Student: How does a binder grip a surface where greasy side chains lie among arginines, beside a glycine-rich tail? That is the problem posed by this site on the molybdopterin synthase sulfur carrier subunit from Chloroflexota.

The target sequence is: MCYTRRMKIYIRYFASLREITGRGEETLDVPEETSIATARTELIARYPGLQPIMQRCISAVNRHYVDAETLLQDGDELVFIPPMGGGVLREDRG

The starting nanobody is: DVQLVESGGGLVQPGGSLRLSCAASGFTFSIEAMGWFRQAPGKEREFIGAIIVIIDRAYYEVSEKGRFTISRDNSKNTLYLQMNSLRPEDTAVYYCAADLNVNNLRKLGYWGQGTLVTVSS

A model of the two together, with the target as the first chain:
């Protein structure tokens, strides 16, 4: 067993994710070096209803889009943005 | 009471520009999304675009070809629509909308009264 320091990540449930989880936010206690992909897996285990929609979500940390391999830091705010338009939307210029 | 108040509409010549504003007040809970819609006489309401507030990013209907820009004041609760290269077919009542619990950006729950934009020679 590896000795792993832990950290707190703040999850904000947005749009349909709020409906599925029944809450607006929660704190996730995870090992240091936890990626977004790992956090996603933990949340799906906690809320199985997330699995279909989570695959289509874009991840944002502290208001910046990031990929699933990004490592989280203590105190990060993690948001998953599901499809919300009933069709393709053009994103703001980057 | 929750209110959204649009302003900045008016008469403009083709090729001109207008900036619409929407002031939000009376919200006791955080706004999740704000957006702009329009409705020309005799036509269905049309989605222009919306901002997801928590990430401060605007999304636009794919038919929107870059003439319109949505932005929000960092002091919050004021939404803007910058419209450039206006054409007569842009004539419509423009509505600001917001939602506290958004599920669909094309379907927001709170609406302003609208502001008329007329593009004509």
């Amino acid at each position: 067993m590896c000795y792993t320091r832990r950290m707190k990540i703040y999850i904000r449930y947005f749009a349909s994710l709020r409906e599925i989880t029944g809450r607006g936010e929660e704190t996730l206690d995870v090992p240091e070096e936890t990626s977004i992909a790992t956090a996603r897996t933990e949340l799906i285990a906690r809320y199985p209803g997330l699995q279909p929609i989570m695959q289509r979500c874009i991840s944002a940390v502290n208001r910046h889009y990031v990929d699933a391999e990004t490592l989280l830091q203590d105190g990060d705010e993690l948001v998953f943005i599901p499809p919300m338009g009933g069709g393709v939307l053009r994103e703001d210029r980057g | 009471d929750v209110q959204l108040v649009e302003s900045g509409g008016g008469l403009v010549q083709p090729g001109g520009s207008l900036r619409l504003s929407c002031a939000a007040s009376g919200f006791t809970f955080s706004i999740e999304a704000m957006g702009w819609f329009r409705q020309a006489p005799g036509k269905e309401r049309e989605f222009i675009g919306a901002i997801i507030v928590i990430i401060d990013r605007a999304y636009y209907e794919v038919s929107e070809k870059g003439r319109f820009t949505i932005s929000r004041d960092n002091s919050k609760n004021t939404l803007y629509l910058q419209m450039n290269s206006l054409r007569p077919e842009d004539t419509a009542v423009y509505y600001c909308a917001a939602d506290l619990n958004v599920n669909n950006l094309r379907k927001l729950g709170y609406w302003g009264q609208g502001t008329l934009v007329t593009v004509s020679s």

Tutor: It has to cover nonpolar surface without stranding charged groups away from water. All structures and binding effects here are computed, and none is measured. Numbering runs sequentially along each chain, not by an antibody scheme. Each mutant is made from the best design so far, the template.

Student: Binder Val53, in CDR2, has no lasting contact with the target. In the model, does Val53 to Glu tighten or loosen the complex?

Tutor: It tightens the modelled complex, and Glu53 enters the template. It forms a salt bridge and a backbone hydrogen bond with target Arg63, so pairing with that positive charge probably explains the gain. Elsewhere, binder Asn101 trades a hydrogen bond to target Glu19 for contact with Arg18.

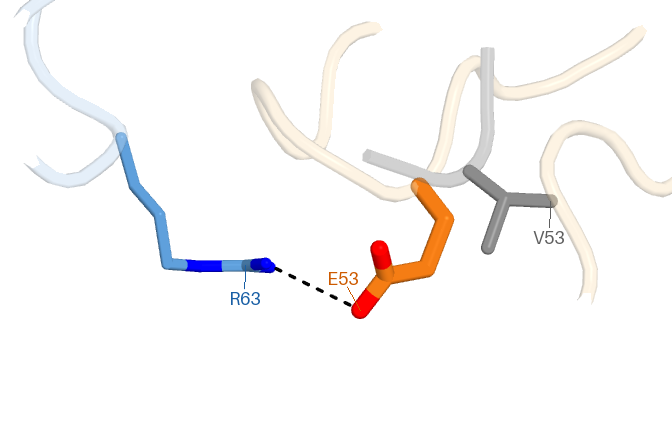
Val53 to Glu beside target Arg63, with the old side chain gray, the new one orange and target residues blue. In every panel, a dashed line is a polar contact in that particular model; the text counts only contacts that most of the models share.

Student: Binder Ile55, also in CDR2, rests against target Tyr65 and Ile81. Does Ile55 to Leu improve binding?

Tutor: No, predicted binding is far worse, and the mutant has no reliable placement on the target. Leucine is the same size but branches farther from the backbone, which suggests that shape matters here beyond greasiness.

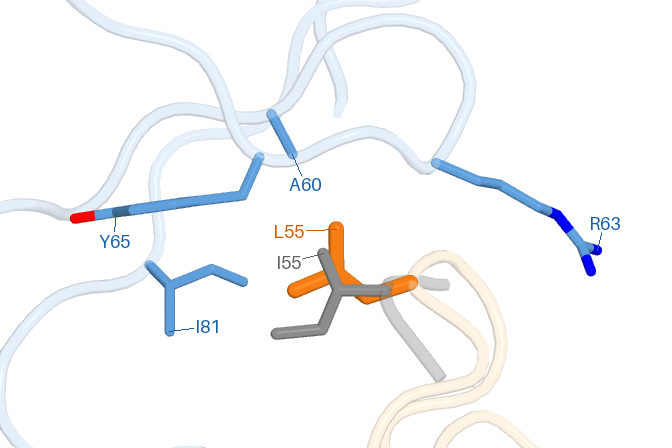
Ile55 to Leu, with target Ala60, Arg63, Tyr65 and Ile81.

Student: In CDR3, binder Val102 makes a backbone hydrogen bond to target Arg18. Does Val102 to Leu make the binder stickier?

Tutor: No, it is predicted to be much less sticky. No trustworthy pose emerges, so it is only a guess that the longer side chain unsettles the loop.

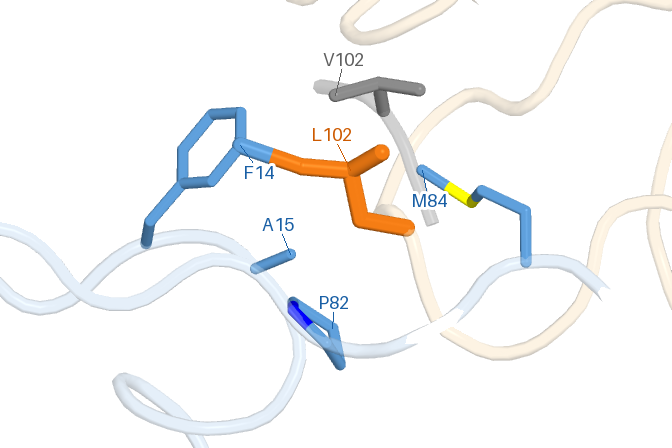
Val102 to Leu, with target Phe14, Ala15, Pro82 and Met84.

Student: Binder Asn104, in CDR3, just grazes target Gly85 and Gly86. Does Asn104 to Gln improve complementarity?

Tutor: No, computed binding worsens, and the binding arrangement becomes uncertain. Glutamine keeps the amide and adds a methylene, but such faint original contacts hardly explain the loss.

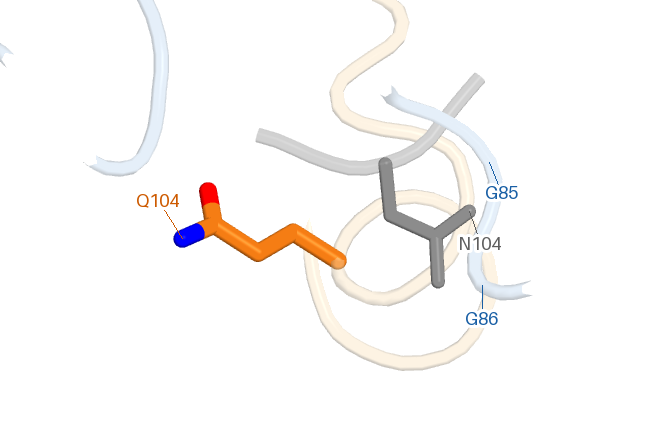
Asn104 to Gln, laid onto the template's pose near target Gly85 and Gly86.

Student: Take binder Ile55 again, against target Tyr65 and Ile81. True or false: the Ile55 to Phe mutant binds less tightly than the template.

Tutor: True, and by a wide predicted margin, with no dependable pose. An aromatic ring might seem a natural partner for tyrosine, but it may be too broad and rigid for the space isoleucine fills.

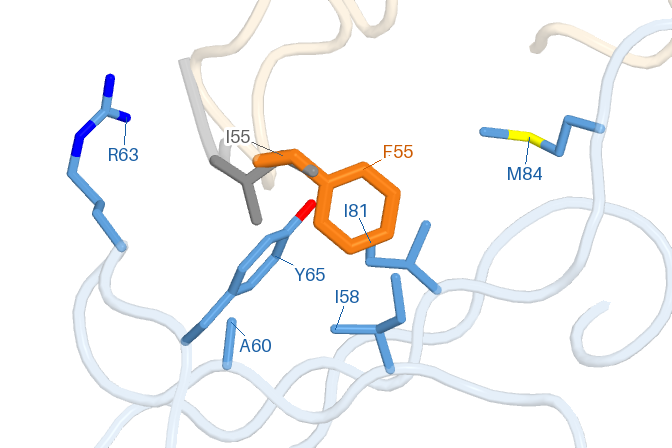
Ile55 to Phe, laid onto the template's pose among target Ile58, Ala60, Arg63, Tyr65, Ile81 and Met84.

Student: Binder Ala58 in CDR2 shares a backbone hydrogen bond with target Asp92, and binder Leu105 in CDR3 touches target Leu89. Do Ala58 to Tyr and Leu105 to Tyr together tighten or loosen the complex?

Tutor: They loosen the modelled complex greatly, leaving no convincing arrangement. Large rings could crowd the target's tail, though neither substitution can be blamed separately.

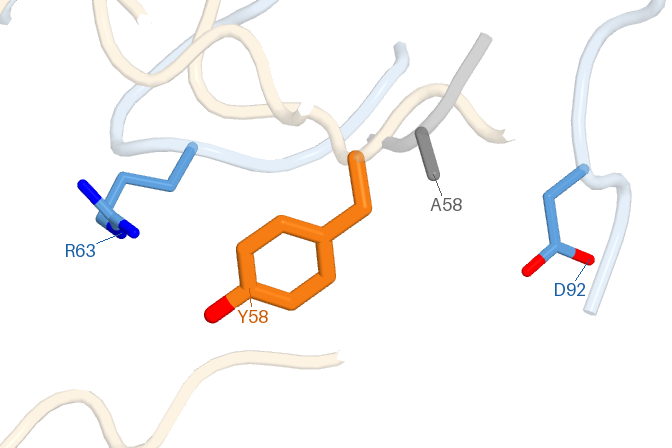
Ala58 to Tyr, laid onto the template's pose near target Arg63 and Asp92.

Student: Binder Arg106, in CDR3, hydrogen bonds to the backbone of target Gly85 and Val88 and leans on Leu89. Does Arg106 to Gly improve binding when paired with Ile55 to Ala, at the contact with target Tyr65 and Ile81?

Tutor: No, expected binding is far worse, and the binder cannot be placed with confidence. Both substitutions strip away side chains that touch the target, and glycine may also slacken CDR3. Their shares of the loss are unknown.

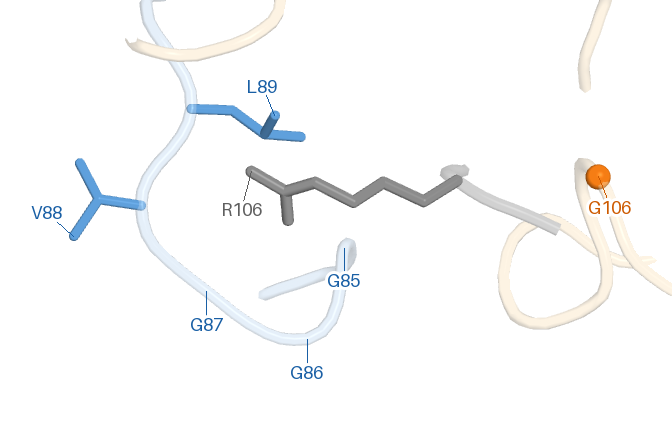
Arg106 to Gly, laid onto the template's pose beside target Gly85 through Leu89.

Student: Binder Ile52, in CDR2, lies against target Phe14 and Met84. Does Ile52 to Leu make the binder stickier?

Tutor: Yes, stickier in the prediction, so Leu52 joins Glu53 in the template. It keeps target Phe14 and meets Ile81 in place of Met84. Moving the branch probably suits this nonpolar patch, although the same exchange fares badly at binder position 55.

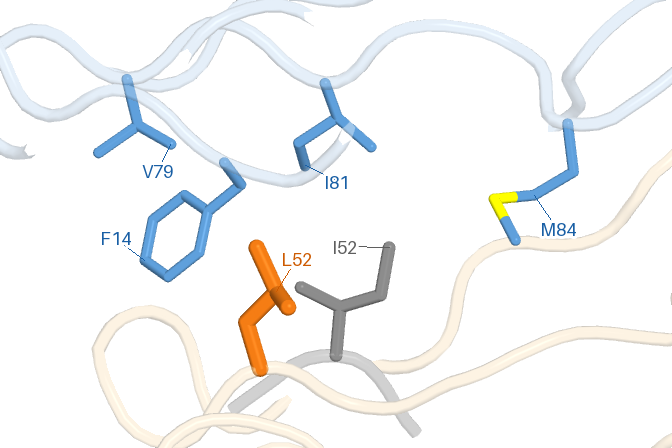
Ile52 to Leu, with target Phe14, Val79, Ile81 and Met84.

Student: Binder Ile55 now touches target Ala60 and Tyr65, while binder Ala58 retains its backbone bond to target Asp92. Do Ile55 to Trp and Ala58 to Leu improve complementarity?

Tutor: No, predicted binding worsens sharply, and the pose shifts. Trp55 meets target Ala60, Arg63 and Val79 but leaves Tyr65, and Leu58 bonds to the backbone of target Arg90 instead. Binder Glu53 loses its hydrogen bond to Arg63. The added bulk plausibly displaces CDR2, with either substitution a possible cause.

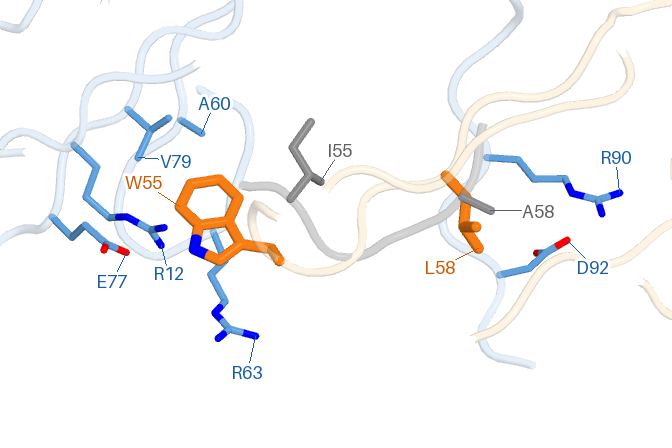
Ile55 to Trp and Ala58 to Leu, with the old binder laid onto the new pose near target Ala60, Arg63, Val79, Arg90 and Asp92.

Student: Binder Leu108, in CDR3, makes no persistent target contact. True or false: the Leu108 to Val mutant binds less tightly than the template.

Tutor: True, according to the prediction. Val108 has no steady partner either, and contacts even appear elsewhere, such as binder Tyr59 with target Met84. The contacts do not explain this loss.

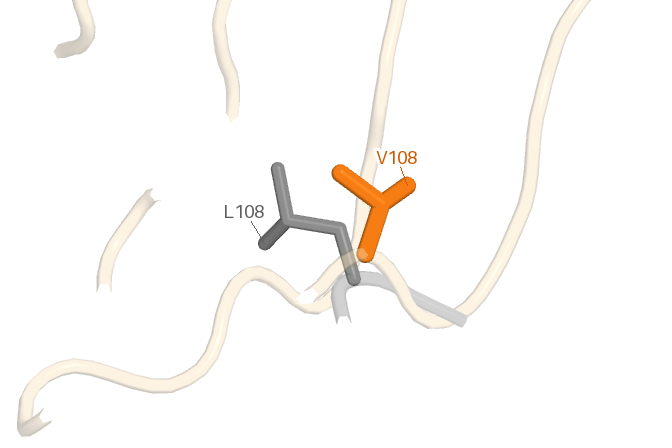
Leu108 to Val, with the old binder laid onto the new pose and no target residue near enough to draw.

Student: In CDR2, binder Ile54 covers target Arg12, Phe14 and Val79, next to Ile55 on target Ala60 and Tyr65. Do Ile54 to Phe and Ile55 to Asp tighten or loosen the complex?

Tutor: The computed complex is much looser, with no credible pose. Burying a carboxylate against nonpolar surface is usually costly, and the ring may not fit, but the two effects cannot be separated.

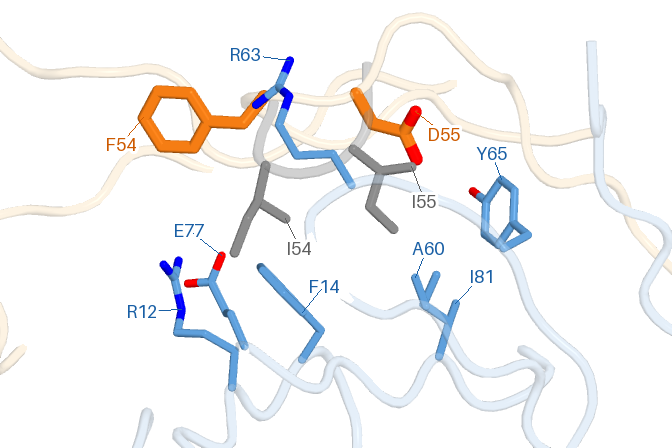
Ile54 to Phe and Ile55 to Asp, laid onto the template's pose near target Arg12, Phe14, Ala60, Arg63, Tyr65 and Ile81.

Student: Binder Glu53 has its backbone hydrogen bond to target Arg63, and binder Val102 now only brushes target Arg18. Do Glu53 to Thr and Val102 to Leu improve binding?

Tutor: No, they make predicted binding far worse. Thr53 scarcely reaches Arg63, although Leu102 settles against target Phe14 and Met84. Losing the negative charge may hurt, but Leu102 also fares badly alone, so threonine need not be the cause.

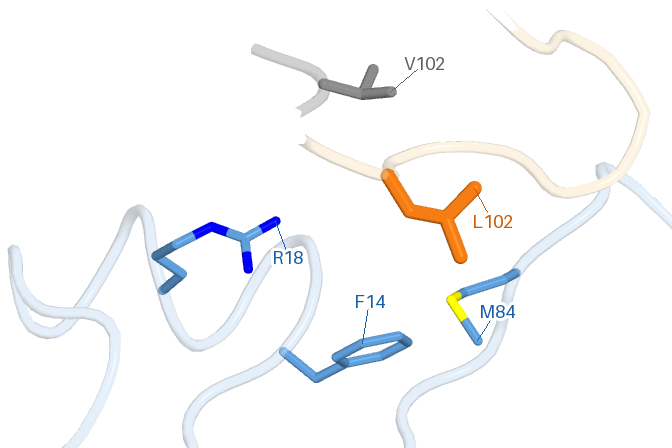
Val102 to Leu, with the old binder laid onto the new pose near target Phe14, Arg18 and Met84.

Student: With binder Ile54 on target Arg12, Phe14 and Val79, does Ile54 to Leu make the binder stickier?

Tutor: No, less sticky in the model. Leu54 keeps Arg12 and Phe14 and adds a backbone hydrogen bond to target Arg63, but loses Val79. A branch close to the backbone may fill this spot better.

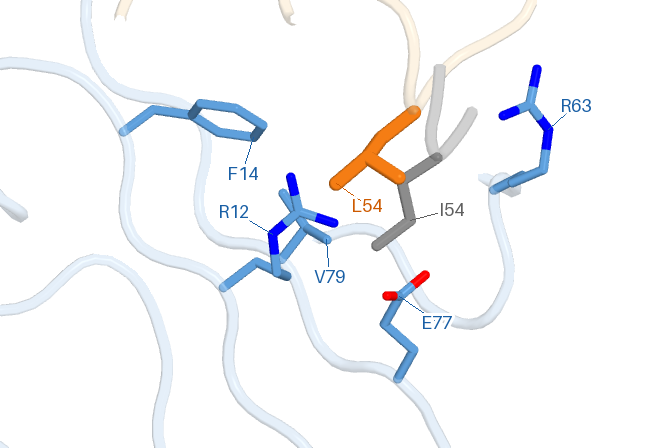
Ile54 to Leu, with target Arg12, Phe14, Arg63, Glu77 and Val79.

Student: Binder Ile54 has those same three partners, and binder Asn104 currently has no steady one. Do Ile54 to Val and Asn104 to Asp improve complementarity?

Tutor: Yes, predicted binding improves, and both enter the template. Val54 keeps target Arg12, Phe14 and Val79 and adds Ile81, while Asp104 skims target Met84 and Gly85. The pose shifts, with binder Ala58 now bonding to the backbone of target Arg90 instead of Asp92. Valine's compact, beta-branched shape may seat better, and aspartate may suit an arginine-rich site, but neither can take sole credit.

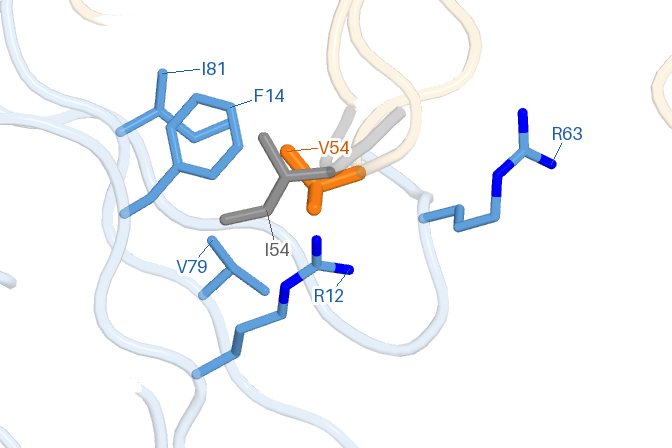
Ile54 to Val, with the old binder laid onto the new pose near target Arg12, Phe14, Arg63, Val79 and Ile81.

Student: Binder Leu105 now rests on target Met84, and their backbones share a hydrogen bond. True or false: the Leu105 to Phe mutant binds less tightly than the template.

Tutor: True, it is expected to bind less tightly. Phe105 keeps both interactions, so the contacts offer no explanation. A flat ring may simply fit less comfortably.

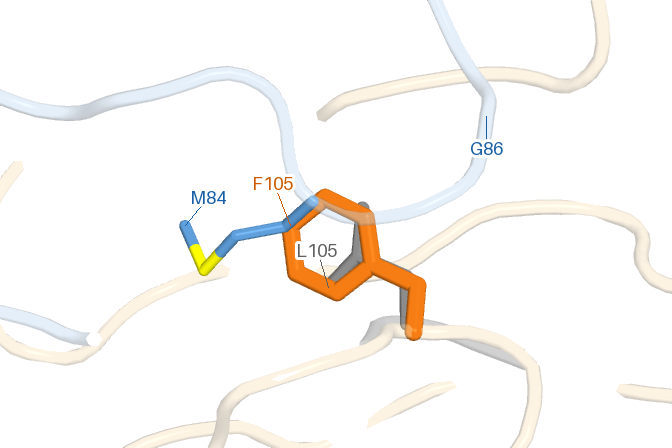
Leu105 to Phe, with target Met84 and Gly86.

Student: Binder Asp56, in CDR2, lies against target Arg63, pairs with its backbone and hydrogen bonds to target His64. Does Asp56 to Asn tighten or loosen the complex?

Tutor: It loosens the modelled complex. Asn56 holds on to Arg63 but loses the His64 bond, and binder Ile55 and Tyr59 lose touch with target Ala60 and Val88, respectively. Since the shape hardly changes, the carboxylate probably helps anchor the loop.

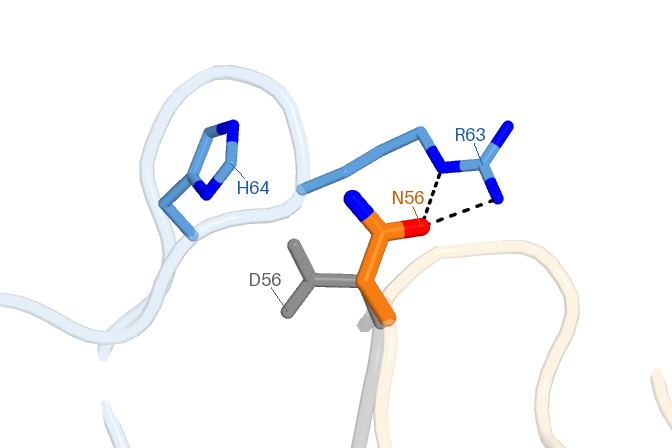
Asp56 to Asn, with target Arg63 and His64.

Student: Which design comes out best overall?

Tutor: The one carrying Ile52 to Leu, Val53 to Glu, Ile54 to Val and Asn104 to Asp. Its predicted binding is far better than the starting design's, though confidence in its interface is only moderate.

Its sequence is: DVQLVESGGGLVQPGGSLRLSCAASGFTFSIEAMGWFRQAPGKEREFIGAILEVIDRAYYEVSEKGRFTISRDNSKNTLYLQMNSLRPEDTAVYYCAADLNVNDLRKLGYWGQGTLVTVSS

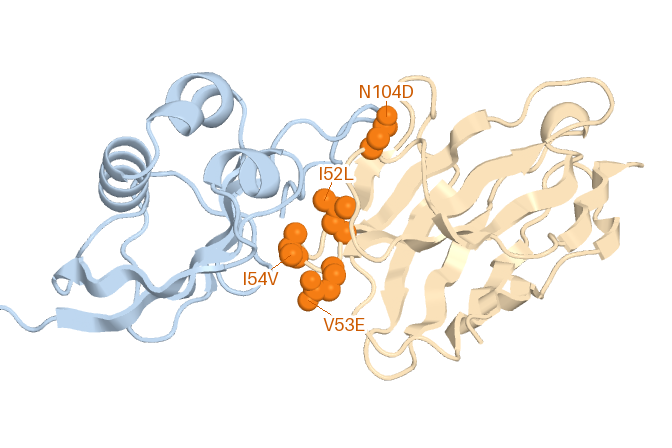
The whole final complex, with the target pale blue, the binder pale orange and side chains that differ from the start as orange spheres.

Student: So what does this target want from a binder?

Tutor: The predictions favor a CDR2 that combines closely fitted aliphatic side chains with acids. Binder Leu52, Val54 and Ile55 together cover target Phe14, Ala60, Tyr65, Val79 and Ile81. Around that patch, binder Glu53 pairs with target Arg12 in the final pose and keeps a backbone bond to Arg63, binder Asp56 engages target His64, and Glu32 in CDR1 pairs with target Arg12 and Arg18.

In CDR3, they favor Val102 and Leu105 against target Met84. Binder Arg106 and Arg57 through Tyr60 hold the target's tail, partly through its backbone, although no single substitution tests those residues.

The predictions argue against replacing binder Ile55, lengthening Val102 or neutralizing Asp56, and every mutant that introduces an aromatic ring fares worse. They favor modestly sized nonpolar side chains, branched to suit each position, with negative charge beside the target's arginines.